Case Study: A Nanobody Against the Small Subunit of Assimilatory Nitrite Reductase

The most distinctive residue of this site is an arginine in a target strand, polar and positively charged among largely hydrophobic neighbors. It belongs to the small subunit of the assimilatory nitrite reductase (NAD(P)H) from Pseudomonadota, an enzyme that reduces nitrite to ammonia. The binder is a nanobody. Every structure and every change in binding described here was computed by a model that judged predicted interfaces; none was measured. Residues are numbered sequentially along each chain, not by an antibody scheme.

Target sequence: MSNLATDYPAETTPAHHEDWLPIGHLDDIPRQGARVVARPEGDDIAIFRTADDALFAIGNRCPHQGGPLDQGLVHGHRVTCPLHGWRIQLEQGEAVAPDQGCVPRFPIRRDDRGNLYVRLTPVDAVKDAPET

Starting nanobody sequence: QVQLQESGGGLVQAGGSLRLSCVASGRDFSSLVMVWFRQAPGKERKFVAAIYEDKTGYAESVKGRFTISRDNAKNTVHLQMNSLKPEDTAVYYCHSINFKLNSKYWGKGTQVTVSS

The predicted pose of the binder on its target:
């Protein structure tokens, strides 16, 4: 099983082991679509697959009024919330201007066979998050 | 639709062991992600362990002490819990995810109490 190395900087890795949750396979997510993973606390995580096969994991609740982002329209690296059309930029989990707000981001990774893994603890607020 | 039934909880002394089981209904058990969560009184549920096919993941607090496994012939996932501590006291919930169908289900939980 691969580990955390390149997804974002280890904040303070209290363990030498990562709590990566195996969730399924890339082929399970349609391009420009999403699948949902429950968290033990807080909102579900939406896992997005873009048309160019980029993967993003963000909180599934639109910052405006809680619309389910997994049901939104995915185009480019943005999702449009189905309730009021707010666009959320997937890399940073932030509403596209002039709208304001953010959703938590979660580490997501794939192995060389296409298996997917997510952490249920959001990326820390530190600006040195790893590139994917 | 999937229904989940946990069993194997109980009272055990610190340092002891328990084995939890969760039986899932349905034909596609081998394609499910099976997850254990636990919830201590007054706290939120926390991730414990997960298995998908032959891949496993563990919370830091249980790694090396707990082992998740599955028996696809019996539609059952197990959590072998060794070296139990009072901090492991919780209701343990079985959770299943069918990522392909975007569906998820919860069991009703089984109580584990570890006395010191």
């Amino acid at each position: 099983m691969s580990n955390l190395a390149t997804d974002y900087p280890a904040e303070t890795t209290p363990a030498h082991h990562e709590d990566w949750l195996p969730i399924g396979h890339l082929d399970d997510i349609p391009r420009q679509g999403a699948r949902v993973v429950a968290r033990p606390e807080g909102d579900d995580i939406a896992i997005f697959r873009t048309a160019d096969d980029a993967l993003f994991a963000i909180g599934n609740r639109c910052p405006h009024q809680g619309g389910p982002l997994d049901q939104g329209l995915v185009h480019g690296h943005r999702v449009t919330c189905p309730l009021h059309g707010w666009r959320i930029q997937l890399e940073q989990g932030e509403a596209v201007a002039p709208d304001q707000g953010c959703v938590p981001r979660f580490p997501i990774r794939r192995d060389d066979r296409g298996n997917l893994y997510v952490r249920l603890t959001p990326v820390d607020a530190v600006k040195d998050a790893p590139e994917t | 639709q999937v229904q989940l039934q946990e069993s194997g909880g109980g009272l055990v002394q610190a340092g002891g062991s328990l084995r939890l089981s969760c039986v899932a209904s349905g034909r596609d058990f081998s394609s499910l992600v099976m997850v254990w969560f636990r919830q201590a009184p007054g706290k939120e549920r926390k991730f414990v362990a997960a298995i998908y096919e032959d891949k496993t993941g563990y919370a830091e607090s249980v790694k090396g002490r707990f082992t998740i496994s599955r028996d696809n012939a019996k539609n059952t996932v197990h959590l072998q819990m060794n070296s139990l501590k009072p901090e492991d006291t919780a209701v343990y919930y079985c959770h299943s995810i069918n990522f392909k169908l975007n569906s998820k289900y919860w069991g009703k939980g089984t109580q584990v109490t570890v006395s010191s």

The arginine is the target's Arg35. In the starting model, the binder's Phe99, in CDR3, lay against it and against the target's Ile23, Asp28, Ile29, Val37, Ile47 and Leu116, while the backbone of Phe99 hydrogen-bonded to Arg35. The binder's CDR1 and CDR2 covered the target strand from Leu21 to Gly24, and its framework residues Phe37, Arg45 and Phe47 reached the target's Pro40, Leu21 and Leu120. Each trial below altered the template, meaning the best design so far.

Trial 1. Our calculations indicated that K55P/K100A/K104Q strongly favored complex formation with the target. In CDR2, Lys55 had rested on the target's Asn115 and Tyr117; Pro55 kept both and added Pro22. In CDR3, Ala100 retained the contact with Asp28 and the backbone hydrogen bond to Arg35. Lys104 gave up a salt bridge with Asp44, but the Gln104 side chain hydrogen-bonded to the backbone of Val36 and Ala38. Those polar contacts may have compensated for the lost charge pair, though the three effects cannot be separated. All three substitutions were carried forward.

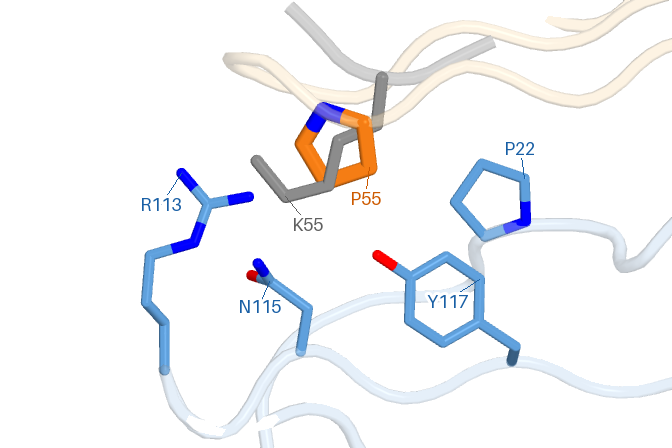
K55P beside the target's Pro22, Arg113, Asn115 and Tyr117, with the old side chain in gray, the new one in orange and the target's residues in blue. These views use one predicted model apiece and draw its polar contacts as dashes; some don't hold up in repeat predictions, and the text doesn't count them.

Trial 2. Versus the template, V33M/G57H/A100S was predicted to bind far worse. The binder's Val33, in CDR1, had sat against the target's Pro22 and Ile23. Gly57, in CDR2, had only grazed Asp19, Trp20 and Pro22, and Ala100 had touched Asp28. None of the three replacements could be placed reliably by the model. The added bulk at positions 33 and 57 may have been hard to accommodate, but this remains an inference. The template was unchanged.

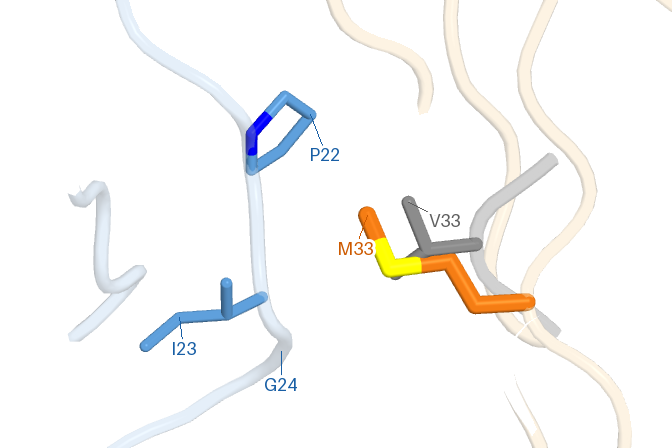
V33M near the target's Pro22, Ile23 and Gly24.

Trial 3. Entry — P55E/F99R, binder against the target: a large predicted regression from the template. Pro55 had contacted the target's Pro22, Asn115 and Tyr117, and Phe99 had filled a largely hydrophobic patch that included Ile23, Ile29, Val37, Ile47 and Leu116. Neither new side chain settled into a trustworthy position. A charged arginine is probably a poor match for that patch, although P55E may also have contributed. Neither substitution was kept.

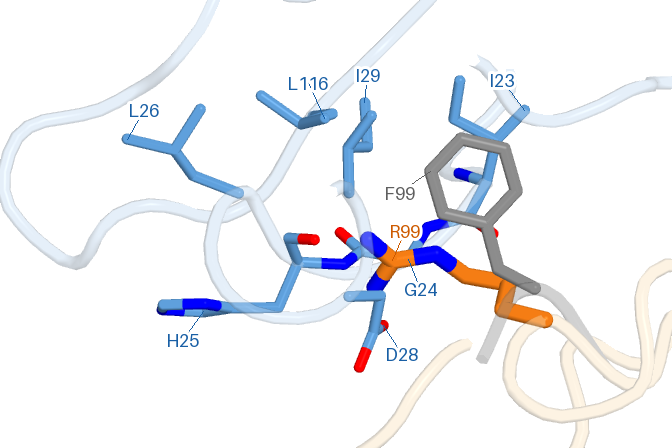
F99R, laid onto the earlier design's pose, near the target's Ile23, Gly24, His25, Leu26, Asp28, Ile29 and Leu116.

Trial 4. Our calculations indicated that V33A/Y52V/D54Y strongly disfavored complex formation with the target. Ala33 kept Ile23 but lost Pro22. Val52 kept Pro22 and exchanged Gly24 for Ile23. Asp54, in CDR2, had formed a salt bridge with the target's Arg113, which Tyr54 merely brushed. The whole binding pose also moved. Loss of the opposite-charge pair is a plausible contributor, but the three changes came together. The template stood.

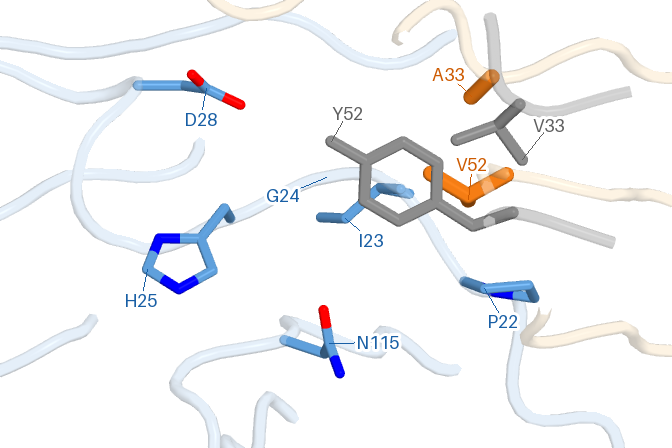
Y52V and V33A near the target's Pro22, Ile23, Gly24, His25, Asp28 and Asn115.

Trial 5. Versus the template, P55A/F99L was predicted to bind far worse. Ala55 still touched the target's Asn115 and Tyr117 but no longer reached Pro22. Leu99 held on to Ile23 and Arg35 alone, and the backbone hydrogen bond to Arg35 disappeared. Both new side chains are smaller, which may account for some of the lost contact; the pair does not show which substitution mattered more. Neither was carried forward.

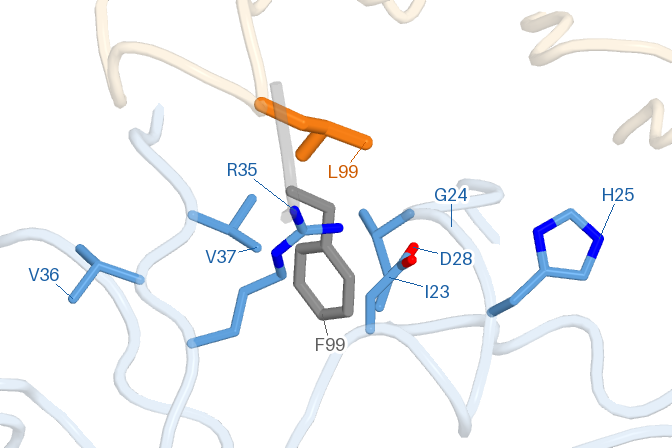
F99L near the target's Ile23, Gly24, His25, Asp28, Arg35, Val36 and Val37.

Trial 6. Entry — A50Y/D54T/Y58L, binder against the target: a large predicted regression from the template. Tyr50, in CDR2, covered the target's Leu21 as well as Pro22. Thr54, however, lost the salt bridge with Arg113, and Leu58 lost the backbone-to-backbone hydrogen bond that Tyr58 had made with Asp19. Nearby, the binder's Phe47 left Leu21, and Pro55 left Asn115 and Tyr117. The larger side chain at position 50 may have displaced its neighbors. The template was retained.

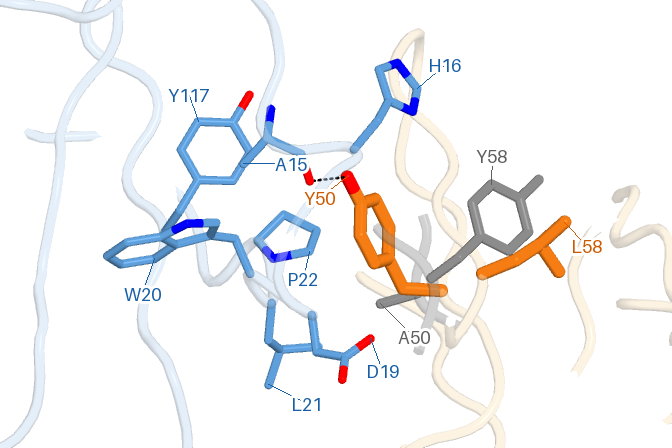
A50Y and Y58L near the target's Ala15, His16, Asp19, Trp20, Leu21, Pro22 and Tyr117.

Trial 7. Our calculations indicated that Y58N/I97S strongly disfavored complex formation with the target. Asn58 lost the backbone hydrogen bond with the target's Asp19 and only skimmed that residue. In CDR3, Ile97 had made light contact with Ile23 and Val37, and Ser97 made no lasting contact. The unaltered Val33 also came away from Pro22. A small polar serine is probably a weak substitute for isoleucine beside hydrophobic residues. Neither substitution was kept.

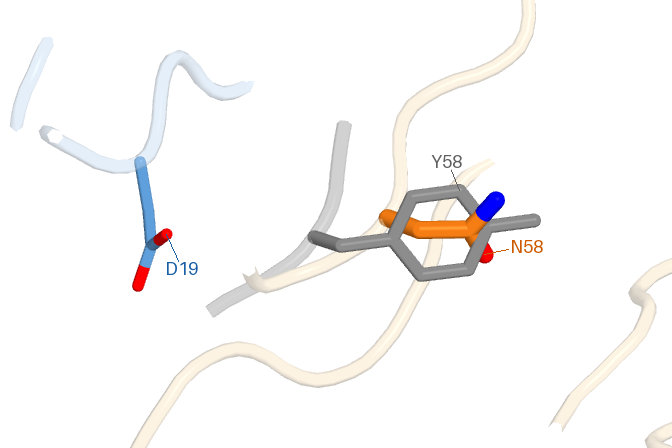
Y58N near the target's Asp19.

Trial 8. Versus the template, Y52F/T56L was predicted to bind far worse. Tyr52 had lain against the target's Pro22 and Gly24, while Thr56, also in CDR2, had made slight contact with Trp20 and Pro22. Neither replacement received a dependable position. Y52F removes only a hydroxyl group, and the earlier contacts show no hydrogen bond from it, so they do not explain the size of the predicted loss. The template was unchanged.

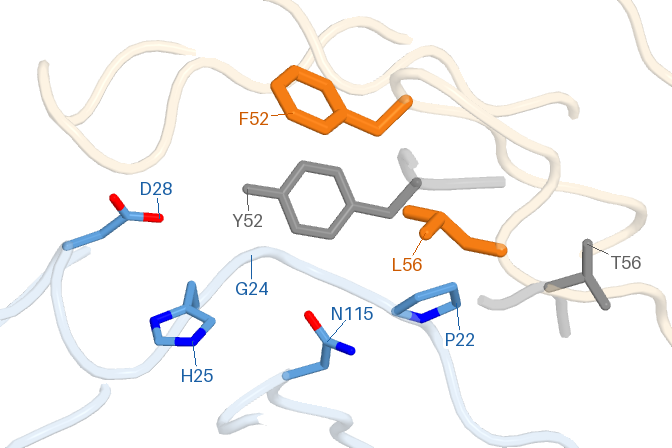
Y52F and T56L near the target's Pro22, Gly24, His25, Asp28 and Asn115.

Trial 9. Entry — Y52L/F99W, binder against the target: a large predicted regression from the template. The substitutions altered the CDR2 residue resting on the target's Pro22 and Gly24 and the CDR3 residue filling the patch around Ile23, Ile29 and Leu116. The model could not place Leu52 or Trp99 with confidence. Without a settled arrangement, the contacts give no firm reason, and the two effects cannot be divided. Both were set aside.

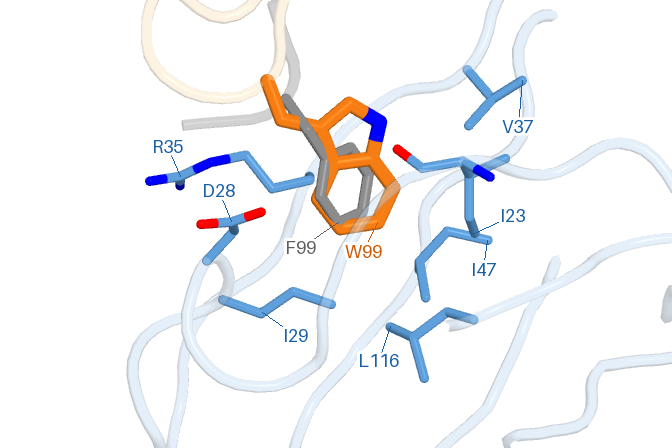
F99W near the target's Ile23, Asp28, Ile29, Arg35, Val37, Ile47 and Leu116.

Trial 10. Our calculations indicated that V33T/F99L favored complex formation with the target. Thr33 stayed against the target's Ile23, and its side chain gained a hydrogen bond to that residue's backbone, though contact with Pro22 was lost. Leu99 gave up Val37, Ile47 and Leu116 but kept Ile23, Gly24, Asp28, Ile29 and Arg35, together with the backbone hydrogen bond to Arg35. Tyr52 also reached His25. Threonine's polar hydroxyl may have helped, but the pair cannot be split. Both substitutions entered the template.

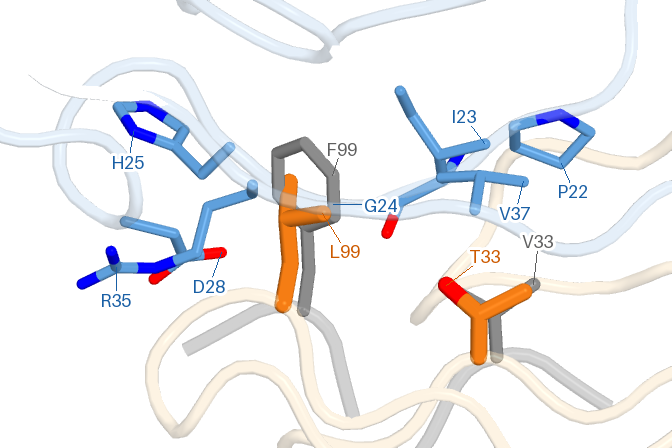
F99L and V33T near the target's Pro22, Ile23, Gly24, His25, Asp28, Arg35 and Val37.

Trial 11. Versus the template, T33W/G57M was predicted to bind far worse. Trp33 lost the hydrogen bond and the contact with the target's Ile23, touching only Pro22, while Met57 found Tyr117. The pose moved: Phe37 exchanged Pro40 for Leu21, Phe47 left Leu21, Glu44 left Glu41, and Ile97 gained Leu21 and Ile23. The bulk of tryptophan may have driven this rearrangement, although G57M changed alongside it. Neither was kept.

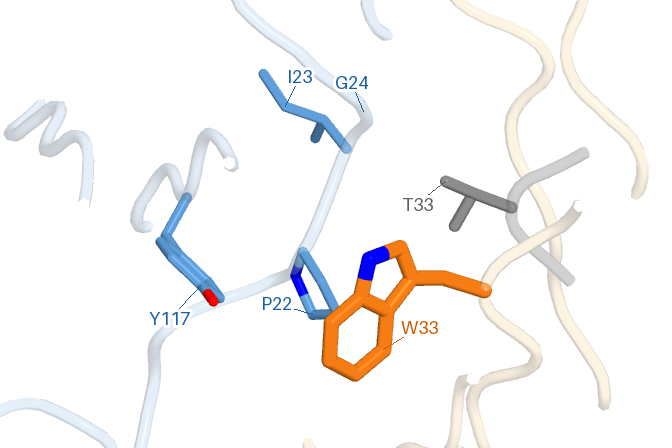
T33W near the target's Pro22, Ile23, Gly24 and Tyr117.

Trial 12. Entry — L99H/Q104W, binder against the target: a large predicted regression from the template. Leu99 had contacted the target's Ile23, Gly24, Asp28, Ile29 and Arg35; Gln104 had hydrogen-bonded to the backbone of Val36 and Ala38. The model placed neither His99 nor Trp104 convincingly. Histidine is more polar than leucine and probably less suited to the isoleucines at this spot, but Q104W leaves the cause open. The template was retained.

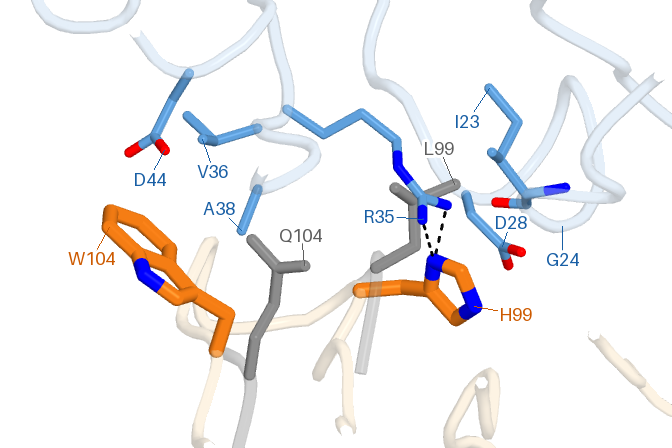
L99H and Q104W near the target's Ile23, Gly24, Asp28, Arg35, Val36, Ala38 and Asp44.

Trial 13. Our calculations indicated that S31K/T33S/Q104N favored complex formation with the target. Position 31, in CDR1, had no lasting target contact before or after. Ser33 stayed against Ile23, but its side-chain hydrogen bond moved to the backbone of Pro22. Asn104 preserved all the contacts of Gln104. Elsewhere, Trp106 gained Pro40 and Lys63 lost Asp19. Such modest changes do not identify a cause. All three substitutions were carried forward.

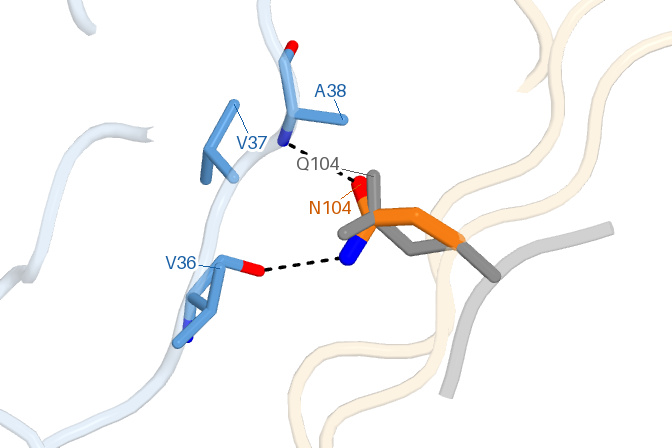
Q104N near the target's Val36, Val37 and Ala38.

Trial 14. Versus the template, G57R/Y58R/L99W was predicted to bind far worse. Trp99 spread onto the target's Val37, Ile47 and Leu116 and hydrogen-bonded through its side chain to the backbone of Val36. Arg57 touched Pro22 and Tyr117. Yet Arg58 lost the backbone hydrogen bond that Tyr58 had made with Glu18, Tyr52 left Pro22, and Pro55 left Pro22 and Asn115. The disturbance of CDR2 may have outweighed the gains in CDR3. None of the three was kept.

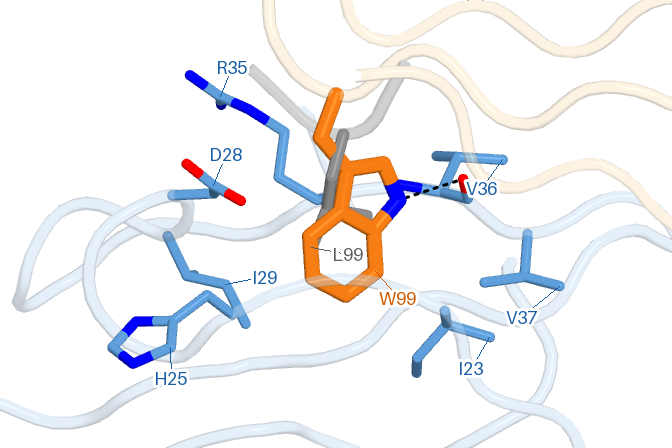
L99W near the target's Ile23, His25, Asp28, Ile29, Arg35, Val36 and Val37.

Trial 15. Entry — P55L/Y58N/I97Y, binder against the target: a predicted regression from the template. Leu55 kept the target's Pro22 and Asn115 but lost Tyr117. Asn58 formed its backbone hydrogen bond with Asp19 instead of Glu18. Tyr97 contacted Leu21, Ile23, Val37 and Ala38, and its side chain hydrogen-bonded to the backbone of Ala38. The contacts do not explain the result, since position 97 gained more than position 55 lost. The template stood.

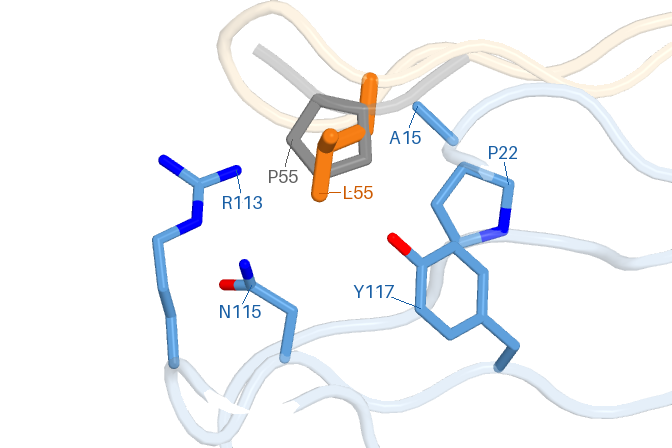
P55L near the target's Ala15, Pro22, Arg113, Asn115 and Tyr117.

Trial 16. Our calculations indicated that K31F/H95F/A100P was roughly neutral toward complex formation with the target. Phe31, like Lys31, made no lasting contact. In CDR3, Phe95 rested firmly on the target's Ala38, which His95 had barely met. Pro100 kept both Asp28 and the backbone hydrogen bond to Arg35, and Ile97 gained Ile23 and Val37. The added hydrophobic contact brought no clear predicted benefit, for reasons the contacts do not reveal. The substitutions were not carried forward.

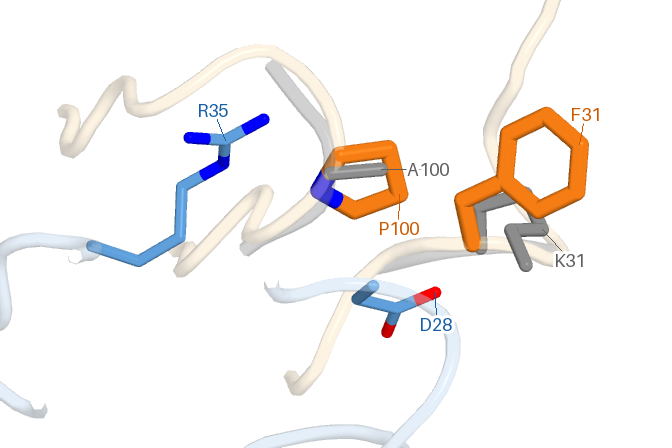
A100P and K31F near the target's Asp28 and Arg35.

Trial 17. Versus the template, V35G/I51R/L99M was predicted to bind worse. Val35, in CDR1, had covered the target's Leu21, and Gly35 did not. Arg51 still only grazed Pro22. Met99 lost Gly24 but kept its other contacts. Pro55 left Pro22, and the binder's Glu60 came near the target's Glu18, a pairing of like charges. Glycine's lack of a side chain probably explains the lost Leu21 contact, though not necessarily the whole result. The template was unchanged.

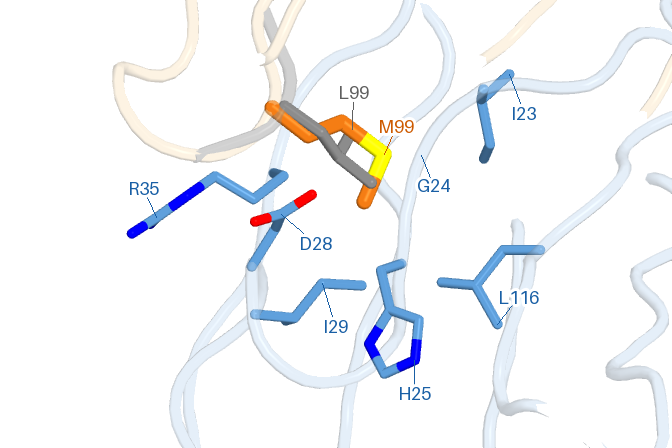
L99M near the target's Ile23, Gly24, His25, Asp28, Ile29, Arg35 and Leu116.

Trial 18. Entry — S33T/L99F/N102H, binder against the target: a large predicted regression from the template. Thr33 returned its hydrogen bond to the backbone of Ile23, and Phe99 gained Val37 but lost Gly24. His102, in CDR3, kept Arg35 and the hydrogen bond to Asp70 but lost its contact with Val36, including the hydrogen bond to that residue's backbone. Tyr52 and Pro55 left Pro22, and Ala100 left Asp28. Thr33 and Phe99 had each belonged to earlier templates, so the loss at position 102 may have mattered, though the combination prevents certainty.

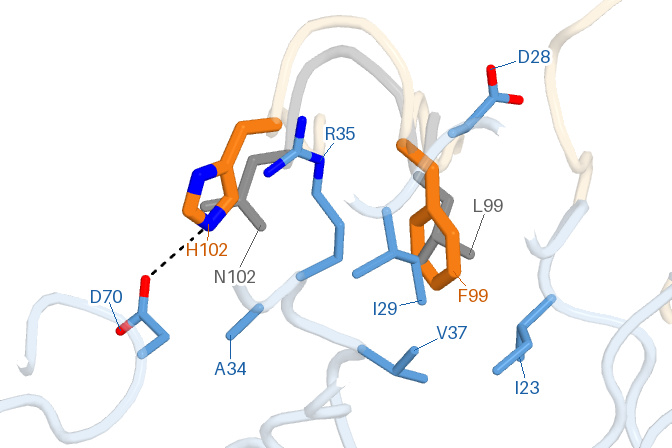
L99F and N102H near the target's Ile23, Asp28, Ile29, Ala34, Arg35, Val37 and Asp70.

The overall best was therefore the design from trial 13, predicted to bind far better than the starting nanobody. Relative to that start it carries S31K/V33S/K55P/F99L/K100A/K104N.

Final nanobody sequence: QVQLQESGGGLVQAGGSLRLSCVASGRDFSKLSMVWFRQAPGKERKFVAAIYEDPTGYAESVKGRFTISRDNAKNTVHLQMNSLKPEDTAVYYCHSINLALNSNYWGKGTQVTVSS

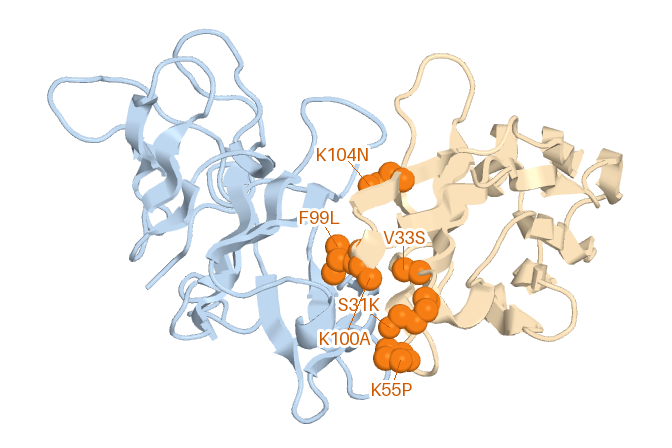
The whole final complex, with the target in pale blue, the binder in pale orange and the side chains that differ from the start shown as orange spheres.

What this target wants from a binder, as far as the predictions show, is a hydrophobic CDR3 anchor surrounded by compact side chains and well-placed polar ones. Because every trial combined substitutions, each lesson remains provisional.

At position 99, the predictions favor an uncharged hydrophobic residue facing the target's Ile23, Ile29 and Arg35. Leucine serves in the final design and phenylalanine served in an earlier template, whereas variants with arginine, histidine or tryptophan fared far worse. At position 33, a small hydroxyl-bearing residue can touch Ile23 and hydrogen-bond to the strand backbone; variants with methionine or tryptophan did poorly. At position 104, asparagine or glutamine can hydrogen-bond to the backbone of Val36 and Ala38. Asn102 adds polar contacts with Val36 and Asp70.

In CDR2, proline at 55 and tyrosine at 52 cover Pro22 and its surroundings, and every variant that replaced either was predicted to be worse. Position 57 is best left as glycine, since all three larger replacements accompanied large losses. Tyr58 contributes through its backbone, and Asp54 may help by facing Arg113. Val35 supplies a hydrophobic contact with Leu21, while position 100 suits a small residue and appears to tolerate proline. What to avoid, on this evidence, is charge at position 99, bulk at 33 or 57, and new contacts bought by disturbing CDR2.